Client: What is the target, and where does the binder sit?

Consultant: It is SecB, a preprotein translocase subunit from Bacteroidales. A nanobody sits across a strand and neighboring helices. All structures and binding effects here are computed, and none has been checked by experiment.

Client: These are the sequences, numbered sequentially rather than by an antibody scheme.

Target: MEITLEKTIADKLDLRRVTNSSKKTLRKFNLRYEIRTIEGEPQRFVIYFKMDVYNTAAFKLKIEYAAIFKTSEDINMDFLTSHFTKINAPAIAYPYLRSYVSFICLNSGLEPAILPTINFIEFSKENFSEENN

Starting nanobody: QVQLVETGGGLVQPGGSLRLSCTASGFTGNIIYMTWYRQAPGKQRELVAVILGFDDSANYTDSVRGRFTISRDNTKNMVYLQMNSLKPEDTAVYYCNVNGGSSWGQGTQVTVSS

Folding the sequences together gives this model.
Amino acid sequence: MEITLEKTIADKLDLRRVTNSSKKTLRKFNLRYEIRTIEGEPQRFVIYFKMDVYNTAAFKLKIEYAAIFKTSEDINMDFLTSHFTKINAPAIAYPYLRSYVSFICLNSGLEPAILPTINFIEFSKENFSEENN
Amino acid sequence: QVQLVETGGGLVQPGGSLRLSCTASGFTGNIIYMTWYRQAPGKQRELVAVILGFDDSANYTDSVRGRFTISRDNTKNMVYLQMNSLKPEDTAVYYCNVNGGSSWGQGTQVTVSS
């Protein structure tokens, strides 16, 4: 089974400047994702990111970002519960989301948001609970 | 700490039906998928069904497709397995799971016998 990132889509984007002054800078970063299938497309799946980035001194950003993958074989139950969907696919797609957010901030007259690198092996433990070996 | 409680098992004749329920408590993450597994005596635990958290779409192992239906209550962290046209081969302890995690309940025994 091979997976290929085929396309990314910024499905929803809401960037707002913070107009209330605050002397205390608070940075919040929240990321989660879903696994989605596409009706009638047995060789495609979606990693759908939902991200909130908040800097109390500058901006609030909400983004929903779809990463569409093509598979070399039809998707089945074992694939949907595999490391391909939990770790590999989000790890391939996240750098694109990260770059997109930095680009949006820069081109909006804001300092580029420096989002963390993510170890998706560790991230999956928080979002998928530890797997039985 | 995630806790899983399975209910609804029992003794049934071939061709009968059962409805299993699972409650997940103590879970704080988003639900990406929920699953049912089963383990027959002397066998490894096997995946039976999966339901995706996004749209409740489902997939099944071939031996149960068309006979079993997985569903869930989005508001209560509950998953169900409707089992129809039961066969002796379906005899096992049934377990639910959230997101492929390492927490397991005690399971619920399903016995299909004439």

What touches what?

Consultant: Binder N30, I32 and F54 lie along the target strand from R32 to R36. Binder Y33 rests against target T81 and K86, while binder L47, V50 and N59 gather around target M77.

Client: What does N99L+S102K do in the binder's CDR3?

Consultant: It ranks far worse than the start, our parent sequence. N99 only grazes target N127 and S102 has no steady contact, yet the variant has no reliable pose. Those sparse contacts don't explain the drop.

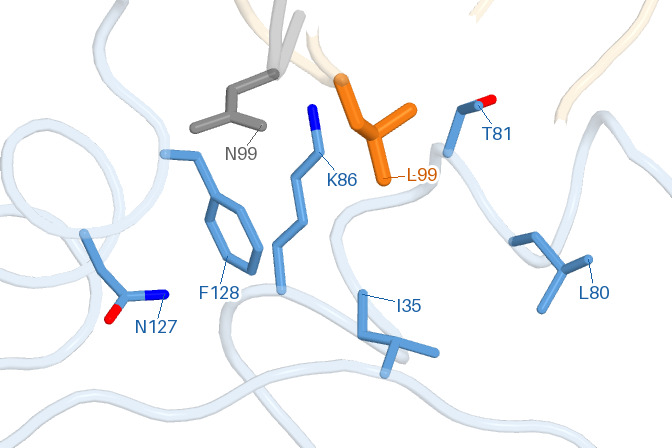
N99L near target K86, N127 and F128, with the old side chain gray, the new one orange and target residues blue. Each close-up shows one of several predicted models, with close polar atoms joined by dashes; the text follows the consensus of the predictions, so the two can differ.

Client: And Y33K+V50S?

Consultant: Predicted affinity falls sharply, and the pose becomes uncertain. Lysine replaces a ring with a positive charge beside target K86, while serine removes nonpolar surface from against target M77 and T81. Either could be costly.

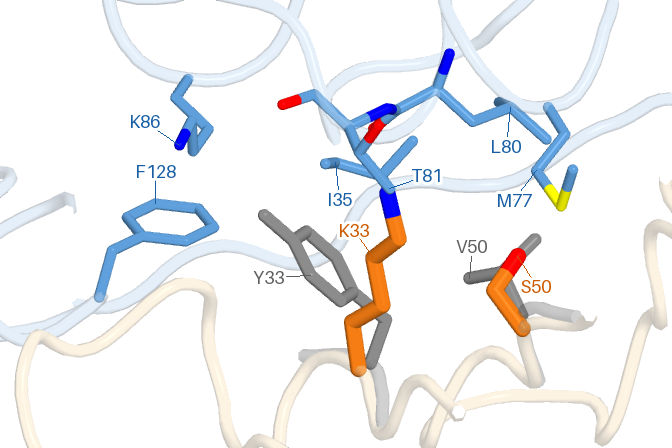
Y33K+V50S overlaid on the parent pose, near target M77, T81 and K86.

Client: How does I32A+S57P+N99S+G101Y fare?

Consultant: It comes out far behind in the prediction, with no dependable placement. Alanine probably gives up I32's packing against target I35. Proline also constrains CDR2 near target T37, and the CDR3 edits further obscure the cause.

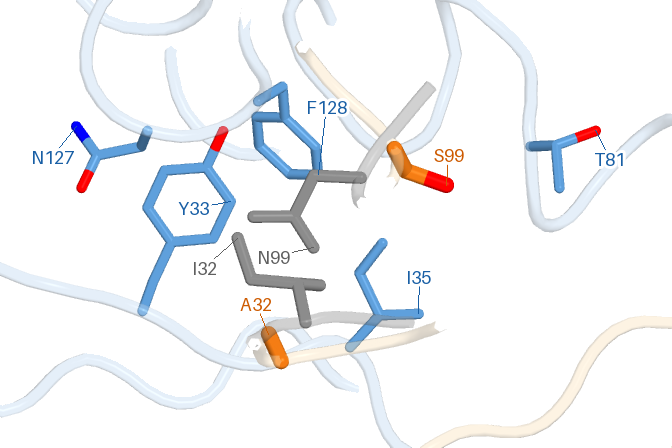
I32A+N99S overlaid on the parent pose, near target I35 and N127.

Client: What about F27L+Y33F+T35F+G101A?

Consultant: This ranks far worse, without a settled pose. Binder Y33 loses its hydroxyl near target T81 and K86, and binder T35, which only brushes target T81, becomes a ring that may crowd it. Neither F27 nor G101 has a steady contact to lose.

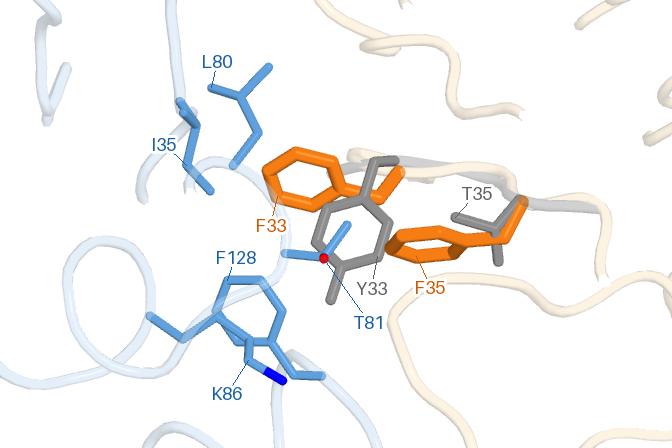
Y33F+T35F overlaid on the parent pose, near target T81 and K86.

Client: And Y33H+G101T?

Consultant: Predicted affinity falls, and the model cannot place the binder confidently. Histidine is shorter than tyrosine and may fit less well against target T81 and K86, though threonine could also restrict CDR3.

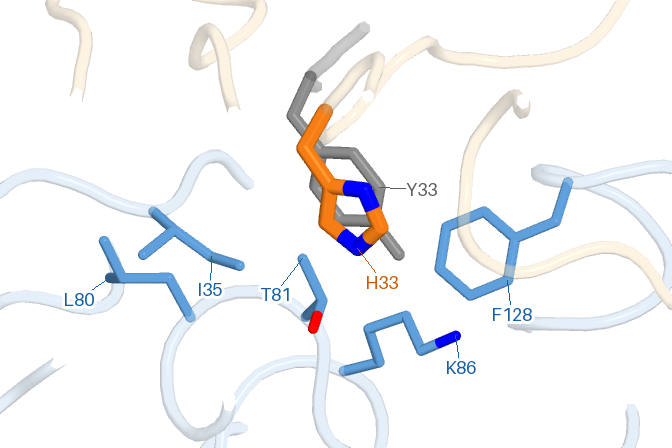
Y33H near target L80, T81 and K86.

Client: What happens with L52T+N99E?

Consultant: It ranks far worse, and its pose is unresolved. Binder L52 lightly touches target I35 and T37, as N99 does target N127. Lost nonpolar bulk or added negative charge might matter, but such faint contacts settle little.

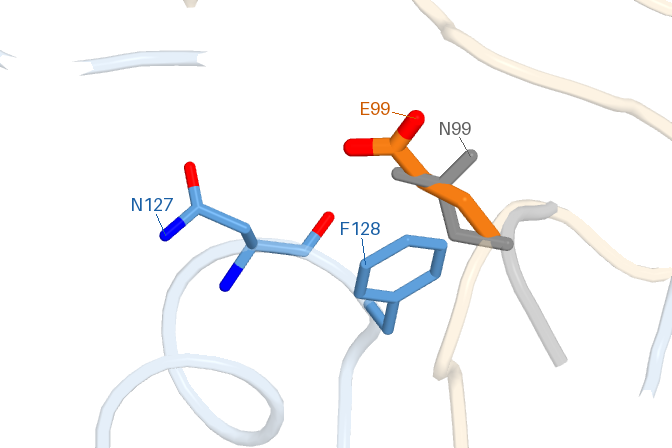
N99E overlaid on the parent pose, near target N127 and F128.

Client: How about I32L+G53S+D55I+G101A?

Consultant: It comes out ahead in the prediction and becomes the parent sequence. Binder L32 keeps target I35 and also reaches target Y33 and K86, perhaps because leucine branches farther from the backbone. A101 now meets target F128, S53 skims target E34, and position 55 still has no steady contact. No single edit can take the credit.

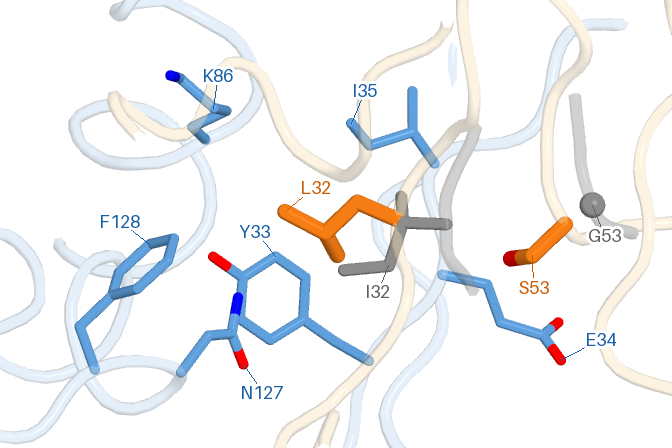
I32L+G53S near target Y33, E34, I35 and K86.

Client: What does G29T+N30Y do in CDR1?

Consultant: It ranks worse. Position 29 grazes target N127 either way. Binder N30 lies against target R32 and hydrogen-bonds to the backbone of target Y33. Tyrosine touches both and target N127, but loses the bond, suggesting that broader contact may not replace a well-placed polar group.

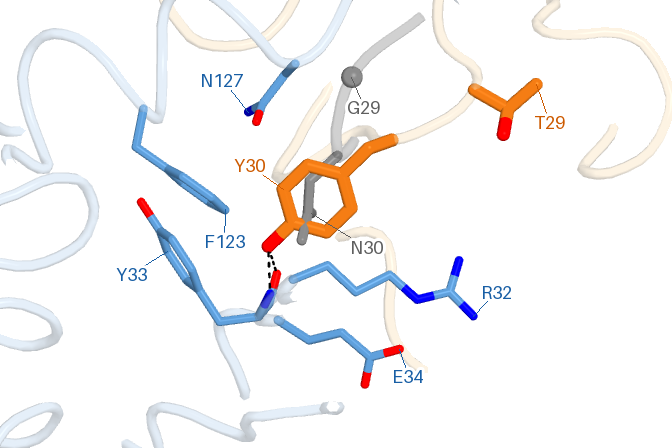
G29T+N30Y near target R32, Y33 and N127.

Client: And S53H+G100M?

Consultant: Predicted affinity falls steeply, leaving no trustworthy pose. Binder S53 sits just within reach of target E34, and G100 of target K86. Both replacements are larger, so crowding is plausible.

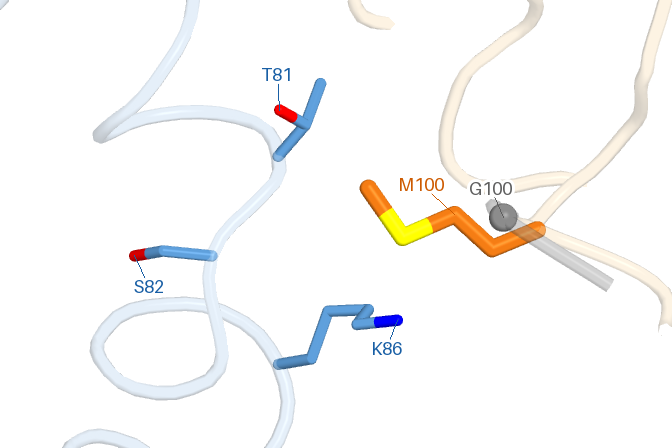
G100M overlaid on the parent pose, near target T81, S82 and K86.

Client: What about F54G alone?

Consultant: Predicted affinity rises, and the edit joins the parent sequence. The ring's packing against target E34 and R36 shrinks to a faint touch on target E34, but binder I55 now rests against target R36. Glycine may let CDR2 settle so that its neighbor takes over.

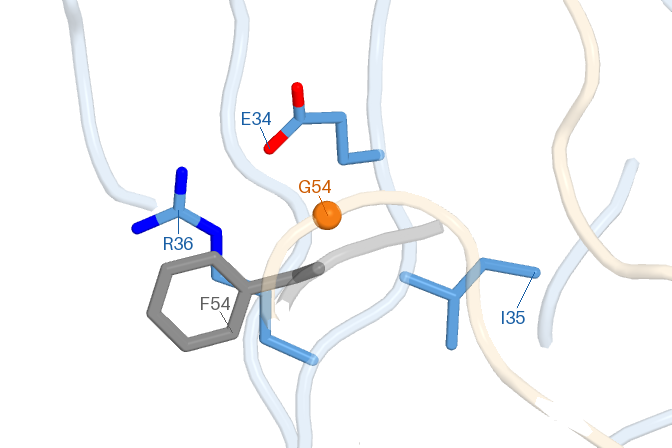
F54G beside target E34, I35 and R36.

Client: How does F27L+G29I+L32F+S53G compare?

Consultant: It ranks far worse, with no convincing pose. Phenylalanine may be too bulky for L32's place among target Y33, I35 and K86, and isoleucine may crowd where G29 skims target E126 to F128. F27 and S53 have no steady contacts here.

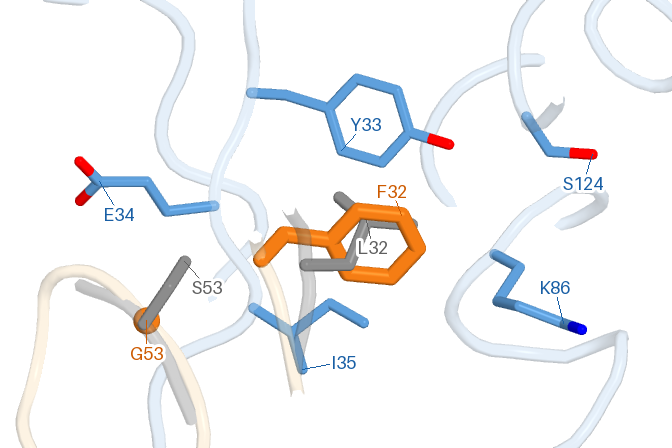
L32F+S53G overlaid on the parent pose, near target Y33, I35 and K86.

Client: And N30R+L32I+Y33F+G54F?

Consultant: That comes out far behind in the prediction, its placement uncertain. In this parent, binder Y33 hydrogen-bonds to target K86 and the backbone of target T81, which phenylalanine's ring cannot do. Arginine replaces the bonding N30 beside positive target R32, and the other edits reverse accepted changes.

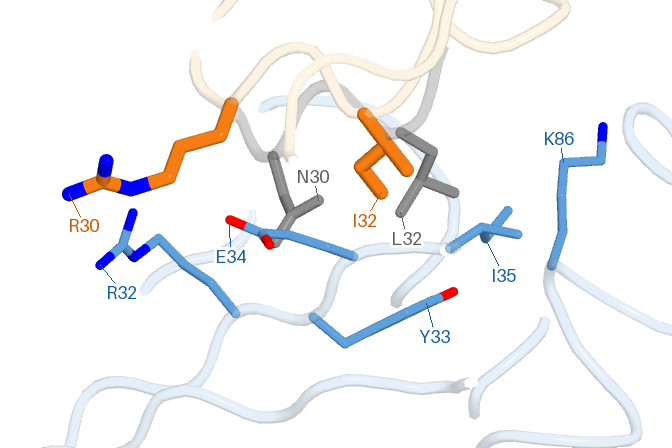
N30R+L32I overlaid on the parent pose, near target R32, Y33 and I35.

Client: What does F27N+A101W do?

Consultant: It ranks better and becomes the parent sequence. Neither old residue has a steady contact in the preceding parent. W101 lies against target K125 and E126 and hydrogen-bonds to the backbone of target S124, while N27 brushes target E126 to F128. Binder S103 and the V2 backbone gain hydrogen bonds to target E126, although binder L52 leaves target L80. Tryptophan's broad ring and NH donor plausibly suit this patch, but its effect isn't isolated.

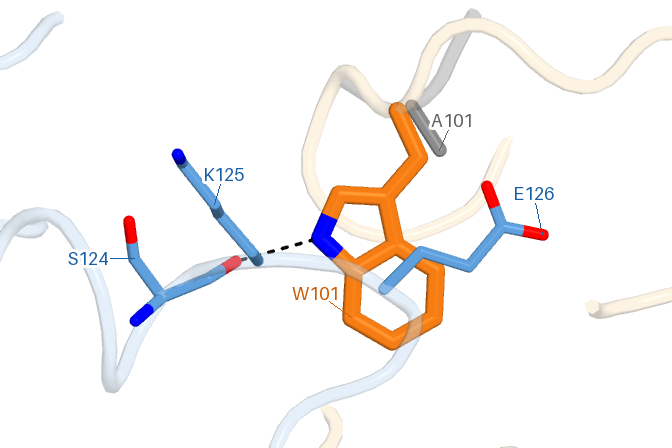
A101W beside target S124, K125 and E126.

Client: And N27F+L52Y+G54L+W101A?

Consultant: Predicted affinity falls a long way, with no reliable pose. The tryptophan that engages target S124 to E126 is gone, and N27 reverts. Tyrosine may overfill L52's spot against target I35 and R36, while leucine returns bulk to position 54.

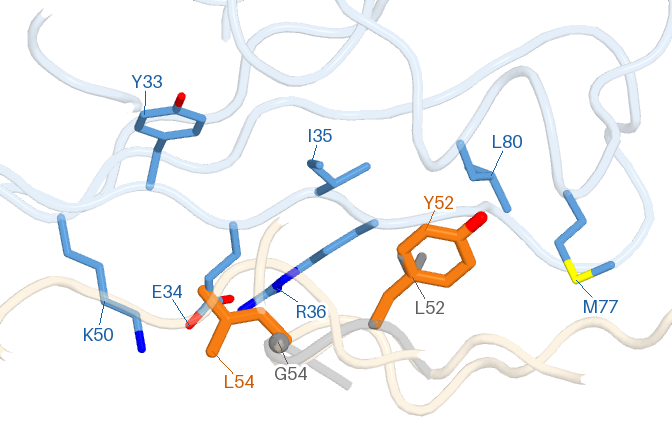
L52Y+G54L overlaid on the parent pose, near target E34, I35 and R36.

Client: What about N27D+Y33R+V50F+I55L?

Consultant: It ranks far worse and cannot be placed with confidence. Aspartate near target E126 and arginine near target K86 both risk repulsion. Phenylalanine may crowd target M77 and T81, and leucine reshapes the contact with target R36.

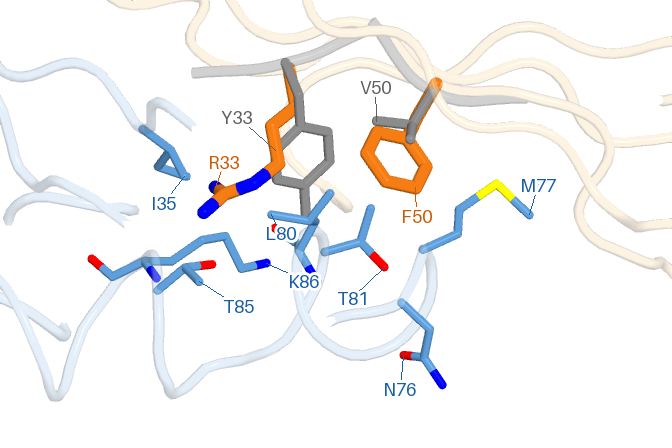
Y33R+V50F overlaid on the parent pose, near target M77, T81 and K86.

Client: Which design is best overall?

Consultant: The one carrying F27N+I32L+G53S+F54G+D55I+G101W. It ranks far better than the start, with a confidently predicted interface.

Its sequence: QVQLVETGGGLVQPGGSLRLSCTASGNTGNILYMTWYRQAPGKQRELVAVILSGIDSANYTDSVRGRFTISRDNTKNMVYLQMNSLKPEDTAVYYCNVNGWSSWGQGTQVTVSS

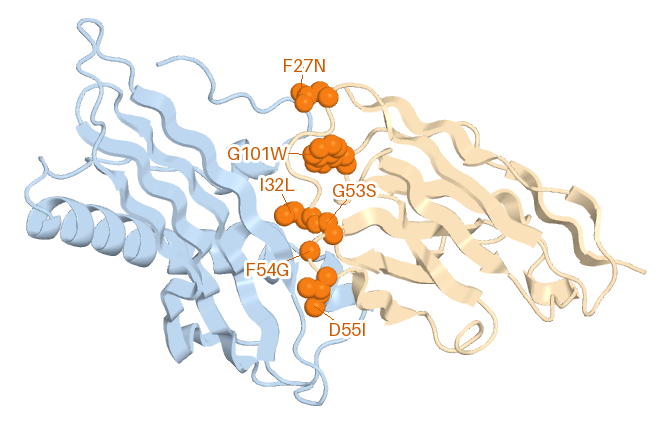
The final complex, with the target pale blue, the binder pale orange and side chains differing from the start as orange spheres.

Client: So what does this target want from a binder?

Consultant: Along the target strand, the predictions favor a small hydrogen-bonding side chain at binder N30, aliphatic ones at L32, L52 and I55, and glycine at 54, with S57 bonding to target T37. At the helices, they favor binder Y33 for packing and bonding with target T81 and K86, the N99 backbone bonding to that lysine, and L47, compact V50 and N59 around target M77. For target S124 to E126, they favor binder W101, supported by V2 and S103.

They disfavor replacing binder Y33 or N99, adding bulk at 29, 30, 32, 50 or 54, and placing like charges together. Those warnings come from combined edits, so they remain inferences; only F54G stands on a trial of its own.